On one face of this target, a single tyrosine stands on a strand while nearly everything around it belongs to helices and loops. Its broad aromatic ring gives a binder something greasy to lean on, and charged residues are scattered nearby. The target is peptide deformylase, the enzyme that trims the formyl group from newly made bacterial proteins. The binder is a 70-residue minibinder built mostly from three helices. Everything said here about structure or binding is inferred from computed models; nothing was measured.

The target sequence: MPLLKMRLVPDPILRQQAKKIKRVPENFTKYTSDMIETMHAEHGVGLAANQVGSLQKVAVIQLPEWEEAIILINPEITRREGEREVEEGCLSIPGYRGTVKRSEKVRAKAIGLDGKVIRIKAEGLFAQALEHETDHLNGVLYIDHLVSQDSLTKVTYTPEEETQPNNAEHAMPETLEDSGIEKH

The starting binder: DDDDYDDDDDDEDLLRKFANSNAYYRYLMRLAKLFMRLAEKQGDPEYYYYFMSMIKYFLRLFEKEKKKAQ

Folding the sequences together gives this model.
Amino acid sequence: MPLLKMRLVPDPILRQQAKKIKRVPENFTKYTSDMIETMHAEHGVGLAANQVGSLQKVAVIQLPEWEEAIILINPEITRREGEREVEEGCLSIPGYRGTVKRSEKVRAKAIGLDGKVIRIKAEGLFAQALEHETDHLNGVLYIDHLVSQDSLTKVTYTPEEETQPNNAEHAMPETLEDSGIEKH
Amino acid sequence: DDDDYDDDDDDEDLLRKFANSNAYYRYLMRLAKLFMRLAEKQGDPEYYYYFMSMIKYFLRLFEKEKKKAQ
Repeated sequence: MPLLKMRLVPDPILRQQAKKIKRVPENFTKYTSDMIETMHAEHGVGLAANQVGSLQKVAVIQLPEWEEAIILINPEITRREGEREVEEGCLSIPGYRGTVKRSEKVRAKAIGLDGKVIRIKAEGLFAQALEHETDHLNGVLYIDHLVSQDSLTKVTYTPEEETQPNNAEHAMPETLEDSGIEKH
Repeated sequence: DDDDYDDDDDDEDLLRKFANSNAYYRYLMRLAKLFMRLAEKQGDPEYYYYFMSMIKYFLRLFEKEKKKAQ
């Protein structure tokens, strides 16, 4: 049961740029915990605050094998390297998947809940999640990056799978390309 | 005095202004085009009809605002 209401296309909030956070609010420990619980309940690997009704520049990411989520305040991609095609879905466009172009590696910076700088070097699914979530915070949806408009498809399998789409399930099918995180 | 962060009233104004803008209309049109192709390919026009109804509503609102500005 998600604590926060998921915003779906064509909600205008999904096209707005989130506001940079100047000072970490006192309620952010609770708020980001609610975001993480919402992300888990929806079976996502990432969630941006505008997807749950807030124009604050904050996102949370937890990859499938991670024990804890990472909280990213004012995340910014500072360097992109390489290029690959991956499949993505989005909690704000439930029931659909598409093939998009993403970087193979990214560098990012953000602020943690303690106000300290977090510097990230990422590849694979983590890099993909970082680009996906920072895009959301800039009002960009993965459908803006489709390799072709025909690459978007509806997930028409069981109702349980269709009602619980997330970036991990859409980005991590059973193939090697879908596991994205094995880039050696 | 912290009105340049999480101020819900200012955010509601921003969203309302955007929802009445040409930019939002174009966003709806792009969604409609994308899902029209999907409806043709997979026979599922649900999102296409939903976005088209939003476009029709927005067009009426946009024409109304245009007349007020003149």

That tyrosine is Tyr96. In the starting model, the binder's Phe35, Leu38 and Tyr47 all pack against it. Farther along, the target's Pro10 is covered by several residues from the binder's second and third helices, and the binder's first helix reaches the target's Pro12, Ile13 and Gln16. Charged pairs sit around the edge, including the binder's Asp11 with the target's Lys19. Each variant below changes one residue of the template, meaning the best design so far.

## Lys17Gly

Lys17 sits on the binder's first helix and has no steady contact with the target. If it becomes glycine, is the variant expected to keep, gain or lose binding?

It is likely to lose binding, and the predicted drop is large. The template stays as it was. With Gly17, the model no longer settles on a dependable way of docking, so there are no new contacts to interpret. Since Lys17 touched nothing, lost contact can't be the explanation. Glycine is the most flexible residue and tends to loosen helices, which may be the trouble here.

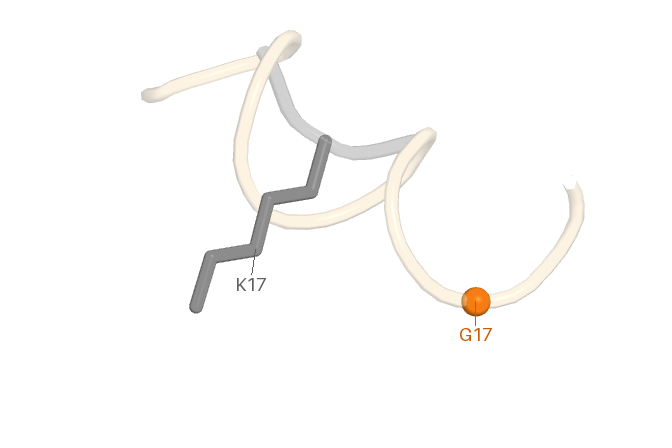
Lys17Gly, with the old side chain in gray and the new residue in orange, laid onto the earlier design's pose; no target residue is close enough to be drawn. Throughout, dashed lines are the polar contacts of just the one model drawn; some don't hold up in repeat predictions, and the text doesn't count them.

## Phe35Ile

Phe35, on the binder's second helix, packs against the target's Tyr96 and Leu152. What would you expect Phe35Ile to do to the strength of binding, if anything?

It would probably weaken it, by a large predicted margin, so Phe35 stays. The model finds no reliable bound arrangement for this variant. Isoleucine is still greasy, but it is smaller than phenylalanine and has no aromatic ring. A likely reading is that this spot beside Tyr96 needs the flat, wide surface that a ring provides.

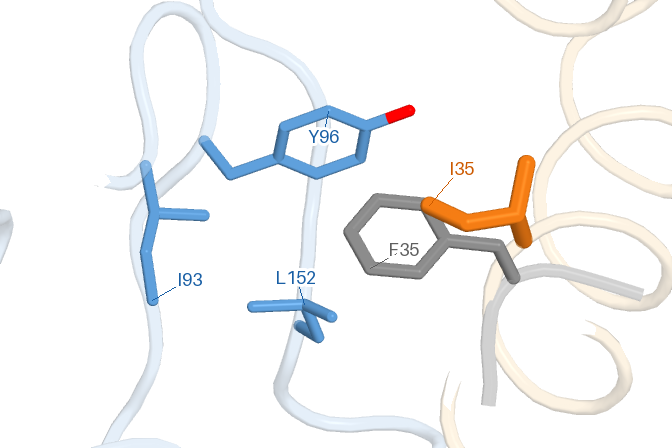
Phe35Ile beside the target's Ile93, Tyr96 and Leu152.

## Tyr47Phe

Tyr47 is on the binder's third helix, where it too packs against the target's Tyr96. Phenylalanine keeps the ring and drops only the hydroxyl. Will the target be bound less tightly after Tyr47Phe?

Yes, less tightly, according to the prediction, and the template is unchanged. Phe47 still packs on Tyr96, but the whole binder shifts. The binder's Asp11 gives up its salt bridge with Lys19 and ends up near the target's own Asp11, a meeting of two negative charges. Leu14 picks up Pro12 and Ile13, while Leu15 leaves Ile13. The hydroxyl made no steady hydrogen bond to the target beforehand, so the contacts don't show clearly why losing it matters.

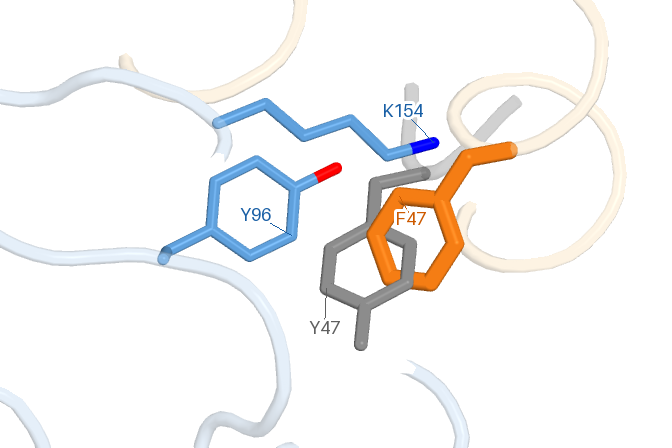
Tyr47Phe near the target's Tyr96 and Lys154, with the old binder laid onto the new pose.

## Met54Arg

Met54, also on the third helix, packs against the target's Pro10. Arginine is long too, but it carries a positive charge. If Met54Arg were made, would binding suffer?

No, binding is predicted to improve, and by a large margin. This variant becomes the new template. Arg54 still packs on Pro10, and it adds hydrogen bonds to the backbone of Leu8 and Val9 and a salt bridge with the target's Asp11. The pose shifts as well: the binder's Asp11 trades Lys19 for Arg7 and now packs on Pro12. The probable reason is that arginine can serve the greasy proline and the nearby negative charge together, where methionine could serve only the first.

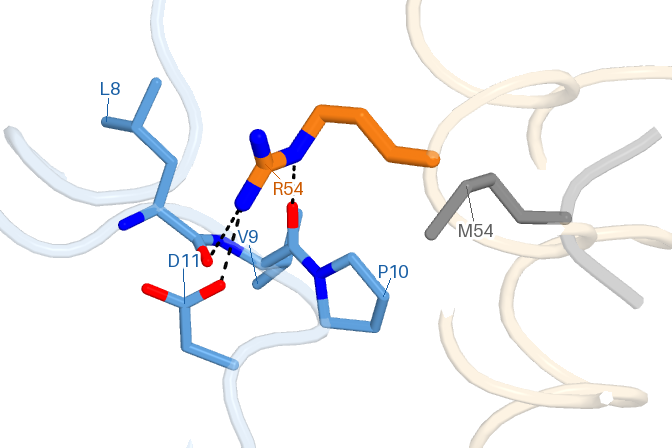
Met54Arg among the target's Leu8, Val9, Pro10 and Asp11, with the old binder laid onto the new pose.

## Gly43Ile

Gly43 lies in the loop between the second and third helices and has no steady contact with the target. Is the Gly43Ile variant expected to keep, gain or lose binding?

It is likely to lose it, with a large predicted drop, so Gly43 stays. Ile43 doesn't reach the target either. Elsewhere, the binder's Asp11 loses both Arg7 and Pro12, and Leu34 lets go of Ile143, while Ile55 gains Pro10. Glycine can adopt backbone shapes that bulkier residues can't, so isoleucine may be disturbing the turn that positions the helices.

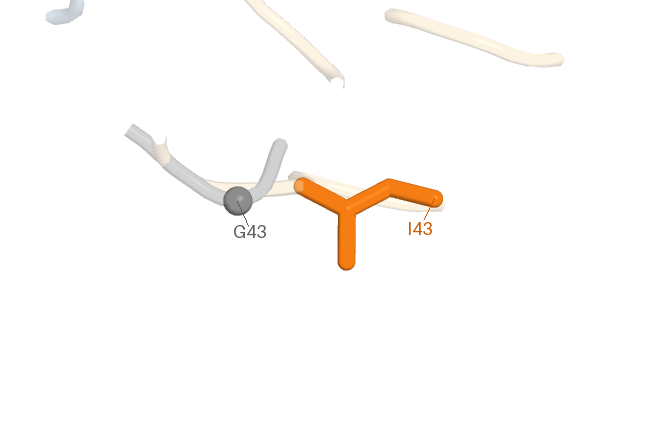
Gly43Ile in the binder's loop; no target residue is close enough to be drawn.

## Leu31Val

Leu31, in the middle of the second helix, packs on the target's Pro10. Valine is also greasy, only shorter. What would Leu31Val do to the strength of binding, if anything?

It would probably weaken it, and the template carries on unchanged. Val31 packs on Val9 instead of Pro10. Around it, Tyr27 gains a hydrogen bond to the backbone of the target's Asp11 and Ile55 gains Pro10, but Gln42 loses its hydrogen bond to the backbone of Lys154 and Phe51 leaves Tyr96. The simplest inference is that the shorter side chain fills the space over Pro10 less well.

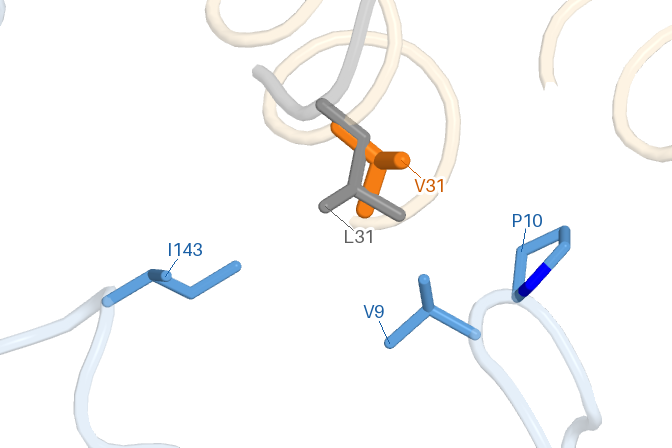
Leu31Val near the target's Val9, Pro10 and Ile143.

## Phe35Met

Back to Phe35, which in the current template packs on the target's Val9 and Tyr96. Methionine is long, flexible and greasy. Will the target be bound less tightly after Phe35Met?

Yes, much less tightly, the model suggests, and Phe35 remains. Met35 keeps Tyr96 but loses Val9. The binder's Asp11 also loses Arg7 and Pro12, and Phe51 loses Pro94, with only a contact between Lys17 and Gln16 gained. Like isoleucine before it, methionine is greasy but not aromatic, which again suggests that the ring itself matters here.

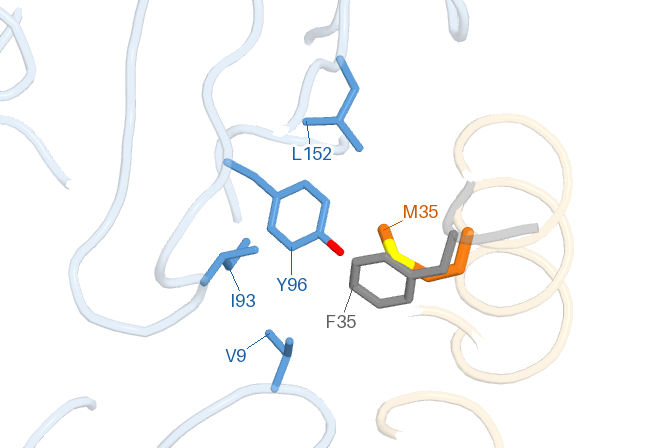
Phe35Met beside the target's Val9, Ile93, Tyr96 and Leu152.

## Leu14Trp

Leu14, on the first helix, packs against the target's Pro12, Ile13 and Gln16. Tryptophan offers far more greasy surface. If Leu14Trp were made, would binding suffer?

Yes, binding would be expected to suffer badly, and the template keeps its leucine. The model can't place this variant on the target with any assurance. Tryptophan is much bulkier than leucine, so the likely problem is simply room: the first helix may sit too close to the target here for so large a side chain.

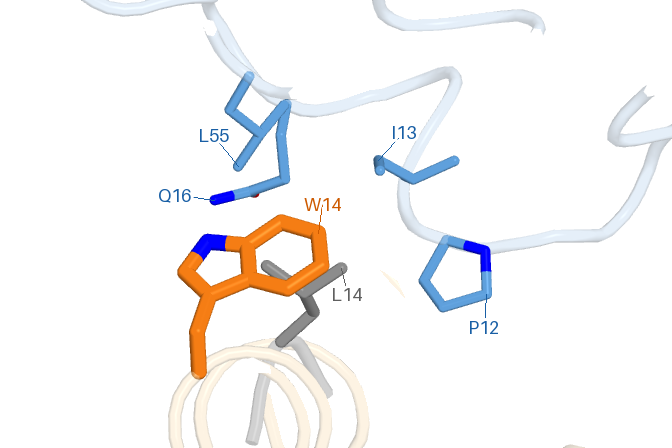
Leu14Trp near the target's Pro12, Ile13, Gln16 and Leu55.

## Gln42Phe

Gln42 sits at the end of the second helix. It packs on the target's Thr153 and Lys154 and makes a hydrogen bond to the backbone of Lys154. Phenylalanine can't make that bond through its side chain. Is the Gln42Phe variant likely to keep, gain or lose binding?

It is likely to gain binding, a plain improvement by prediction, and it becomes the new template. Phe42 still packs on Thr153 and Lys154 and now reaches Tyr96 and Leu152 too. Nearby, Lys41 gains a hydrogen bond to the backbone of Leu152, and Tyr47 gains one to the backbone of Pro94. Phe51 moves from Tyr96 to Leu8, Phe35 also leaves Tyr96, and Leu38 leaves Thr153. The wider greasy contact presumably outweighs the lost hydrogen bond.

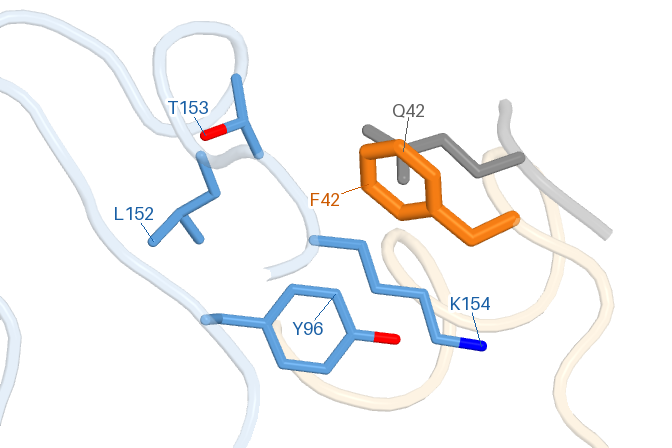
Gln42Phe among the target's Tyr96, Leu152, Thr153 and Lys154.

## Asp7Asn

Asp7 lies in the loop before the first helix, with no steady contact to the target. Asparagine is nearly the same size but uncharged. What would you expect Asp7Asn to do to the strength of binding?

Probably nothing. The variant is predicted to be about level with the template, which keeps Asp7. Asn7 only brushes the target's Lys5. With so little contact before or after, this charge seems to matter little.

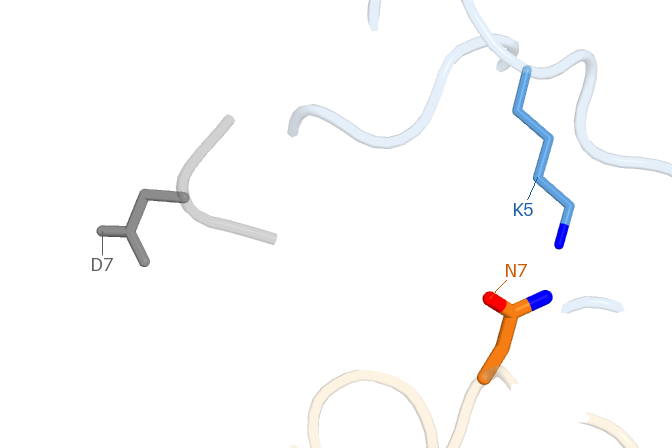
Asp7Asn near the target's Lys5, with the old binder laid onto the new pose.

## Leu14Ile

Leu14 still packs on the target's Pro12, Ile13 and Gln16. Isoleucine has the same number of atoms in a different branching pattern. Will the target be bound less tightly after Leu14Ile?

No, about equally tightly, as far as the model can tell, and the leucine is retained. Ile14 keeps all three contacts and adds Leu55, while Phe18 loses Gln16. A similar size and greasiness probably explains the close match, in contrast to the much larger tryptophan.

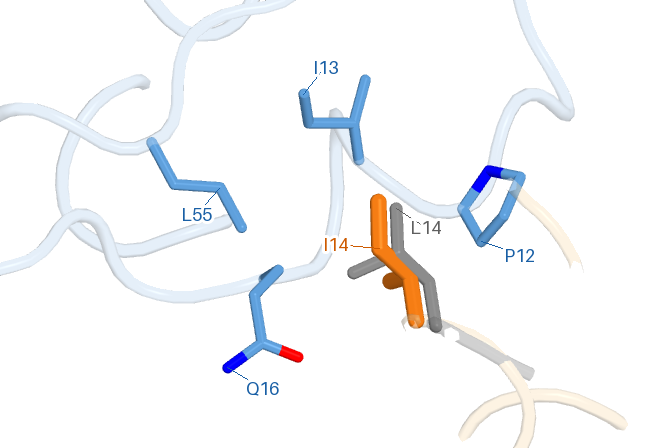
Leu14Ile against the target's Pro12, Ile13, Gln16 and Leu55.

## Lys17Gly, on the current template

In the present pose, Lys17 sits near the target's Lys19, so two positive charges face each other. Glycine would remove one of them. If Lys17Gly were made now, would binding suffer?

Yes, binding is expected to suffer, and Lys17 stays. Gly17 has no steady contact with the target. The backbone of Leu14 gains a hydrogen bond to Gln16, but the binder's Asp11 loses Pro12. Relieving the like charges evidently isn't enough to help. As in the earlier template, a looser helix is a plausible cause.

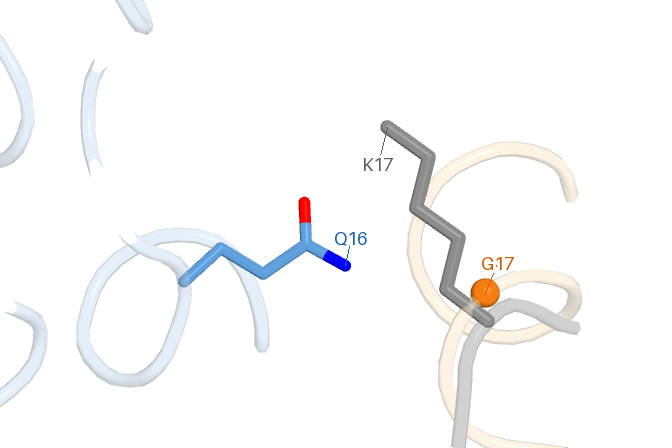
Lys17Gly in the current template, near the target's Gln16.

## Met29Asp

Met29 is on the second helix, without a steady contact to the target. Aspartate swaps a greasy side chain for a negative charge. Is the Met29Asp variant expected to keep, gain or lose binding?

It is likely to keep it, at about the template's level, though it isn't carried forward. Asp29 touches nothing on the target, and no other contact changes. The position probably faces away from the interface, where a charge can sit in water at little cost.

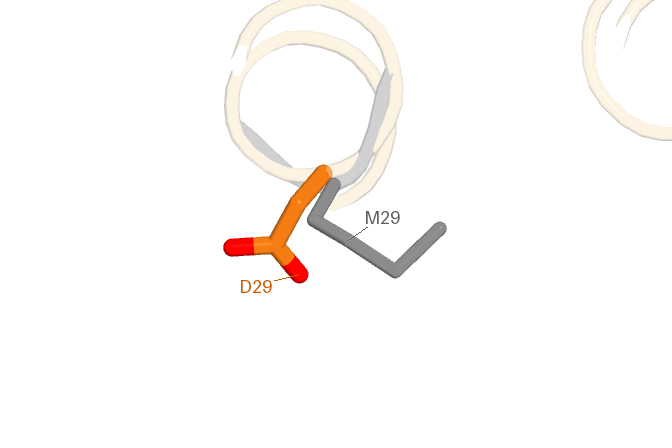
Met29Asp on the second helix; no target residue is close enough to be drawn.

## Phe18Val

Phe18, near the end of the first helix, packs on the target's Arg15 and Gln16. What would Phe18Val do to the strength of binding, if anything?

It would probably weaken it, and by a large amount, so the phenylalanine stays. Val18 only grazes Gln16 and no longer packs on Arg15. Tyr47 and Tyr50 gain Gly95 and Leu8, but Leu31 loses Val9, Phe42 loses Tyr96, and Tyr47 loses its hydrogen bond to the backbone of Pro94. Valine is probably too small to cover the surface that phenylalanine does.

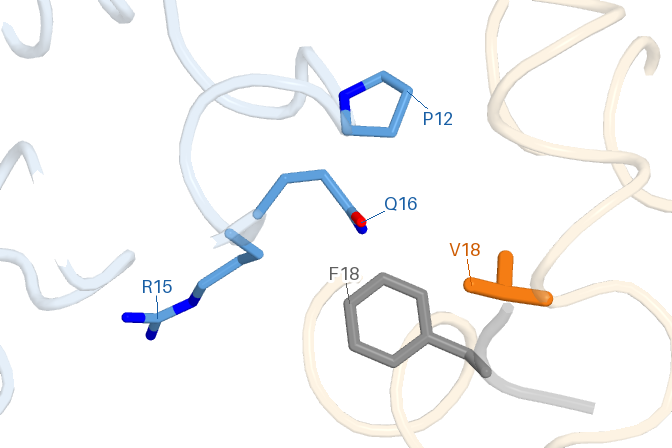
Phe18Val near the target's Pro12, Arg15 and Gln16.

## Ala32Glu

Ala32 sits on the second helix and has no steady contact with the target. Glutamate is larger and negatively charged. Will the target be bound less tightly after Ala32Glu?

Yes, much less tightly, by prediction, and Ala32 remains. Glu32 doesn't touch the target, and the only listed loss is Phe51's contact with Leu8, too little to explain so large a drop. Perhaps the small alanine is tucked against the binder's other helices, where a bulky charge would be unwelcome.

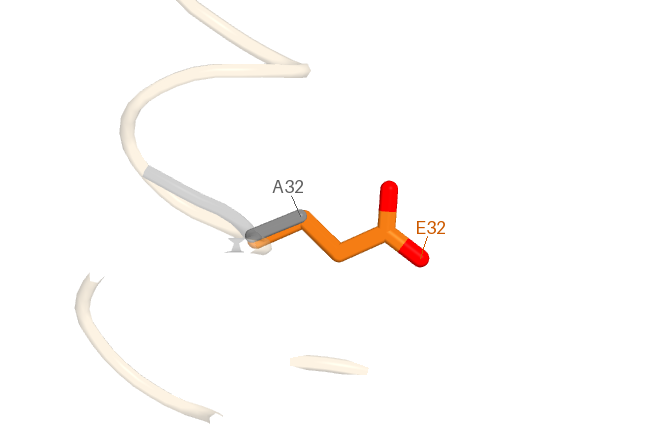
Ala32Glu on the second helix; no target residue is close enough to be drawn.

## Tyr25Lys

Tyr25, near the start of the second helix, has no steady contact with the target. Lysine replaces its ring with a flexible, positively charged chain. If Tyr25Lys were made, would binding suffer?

Yes, the model expects binding to suffer greatly, and the template keeps Tyr25. Lys25 makes no steady contact, yet the pose shifts. The binder's Asp11 swaps Arg7 and Pro12 for Lys19 and Leu55, Leu14 loses Pro12, and Leu15 gains Ile13. Tyr25 may help hold the binder's own helices together, though the contacts can't confirm that.

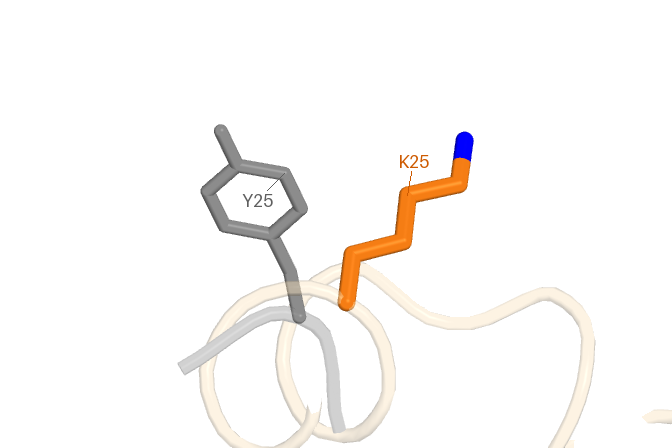
Tyr25Lys on the second helix; no target residue is close enough to be drawn.

## The final design

The best design is the starting binder with Met54Arg and Gln42Phe, and it is predicted to bind far better than the start.

The final binder: DDDDYDDDDDDEDLLRKFANSNAYYRYLMRLAKLFMRLAEKFGDPEYYYYFMSRIKYFLRLFEKEKKKAQ

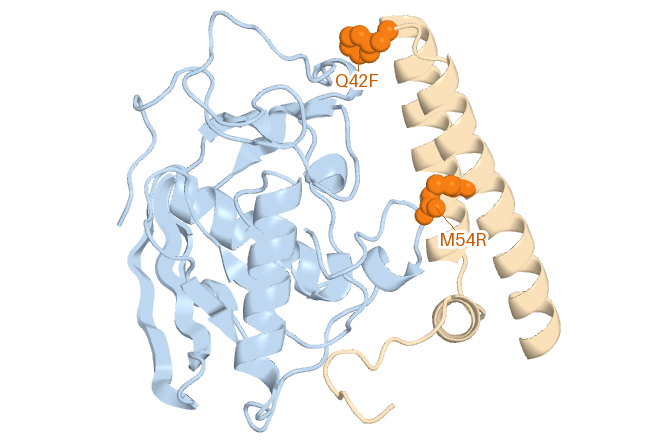
The whole complex, with the target in pale blue, the binder in pale orange, and the side chains that differ from the start as orange spheres.

## What this target wants from a binder

The predictions favor a greasy, partly aromatic face with charges placed at its edges. Around the target's Tyr96 and Leu152, phenylalanine does well at binder position 42, and position 35 favors phenylalanine over both isoleucine and methionine. Position 47 favors tyrosine over phenylalanine, for reasons the contacts leave open.

Over the target's Val9 and Pro10, leucine is preferred to valine at position 31. Position 54 favors arginine, which can pack on Pro10, bond to the backbone of Leu8 and Val9, and pair with the target's Asp11. Along the first helix, position 14 accepts leucine or isoleucine but not tryptophan, and position 18 favors phenylalanine over valine beside Arg15 and Gln16.

The models also advise care with residues that never touch the target. Glycine at 17, isoleucine at 43, glutamate at 32 and lysine at 25 are all best avoided, probably because they disturb the binder itself. Yet Asp7Asn and Met29Asp change little, so a lack of contact alone doesn't reveal whether a position is free to vary.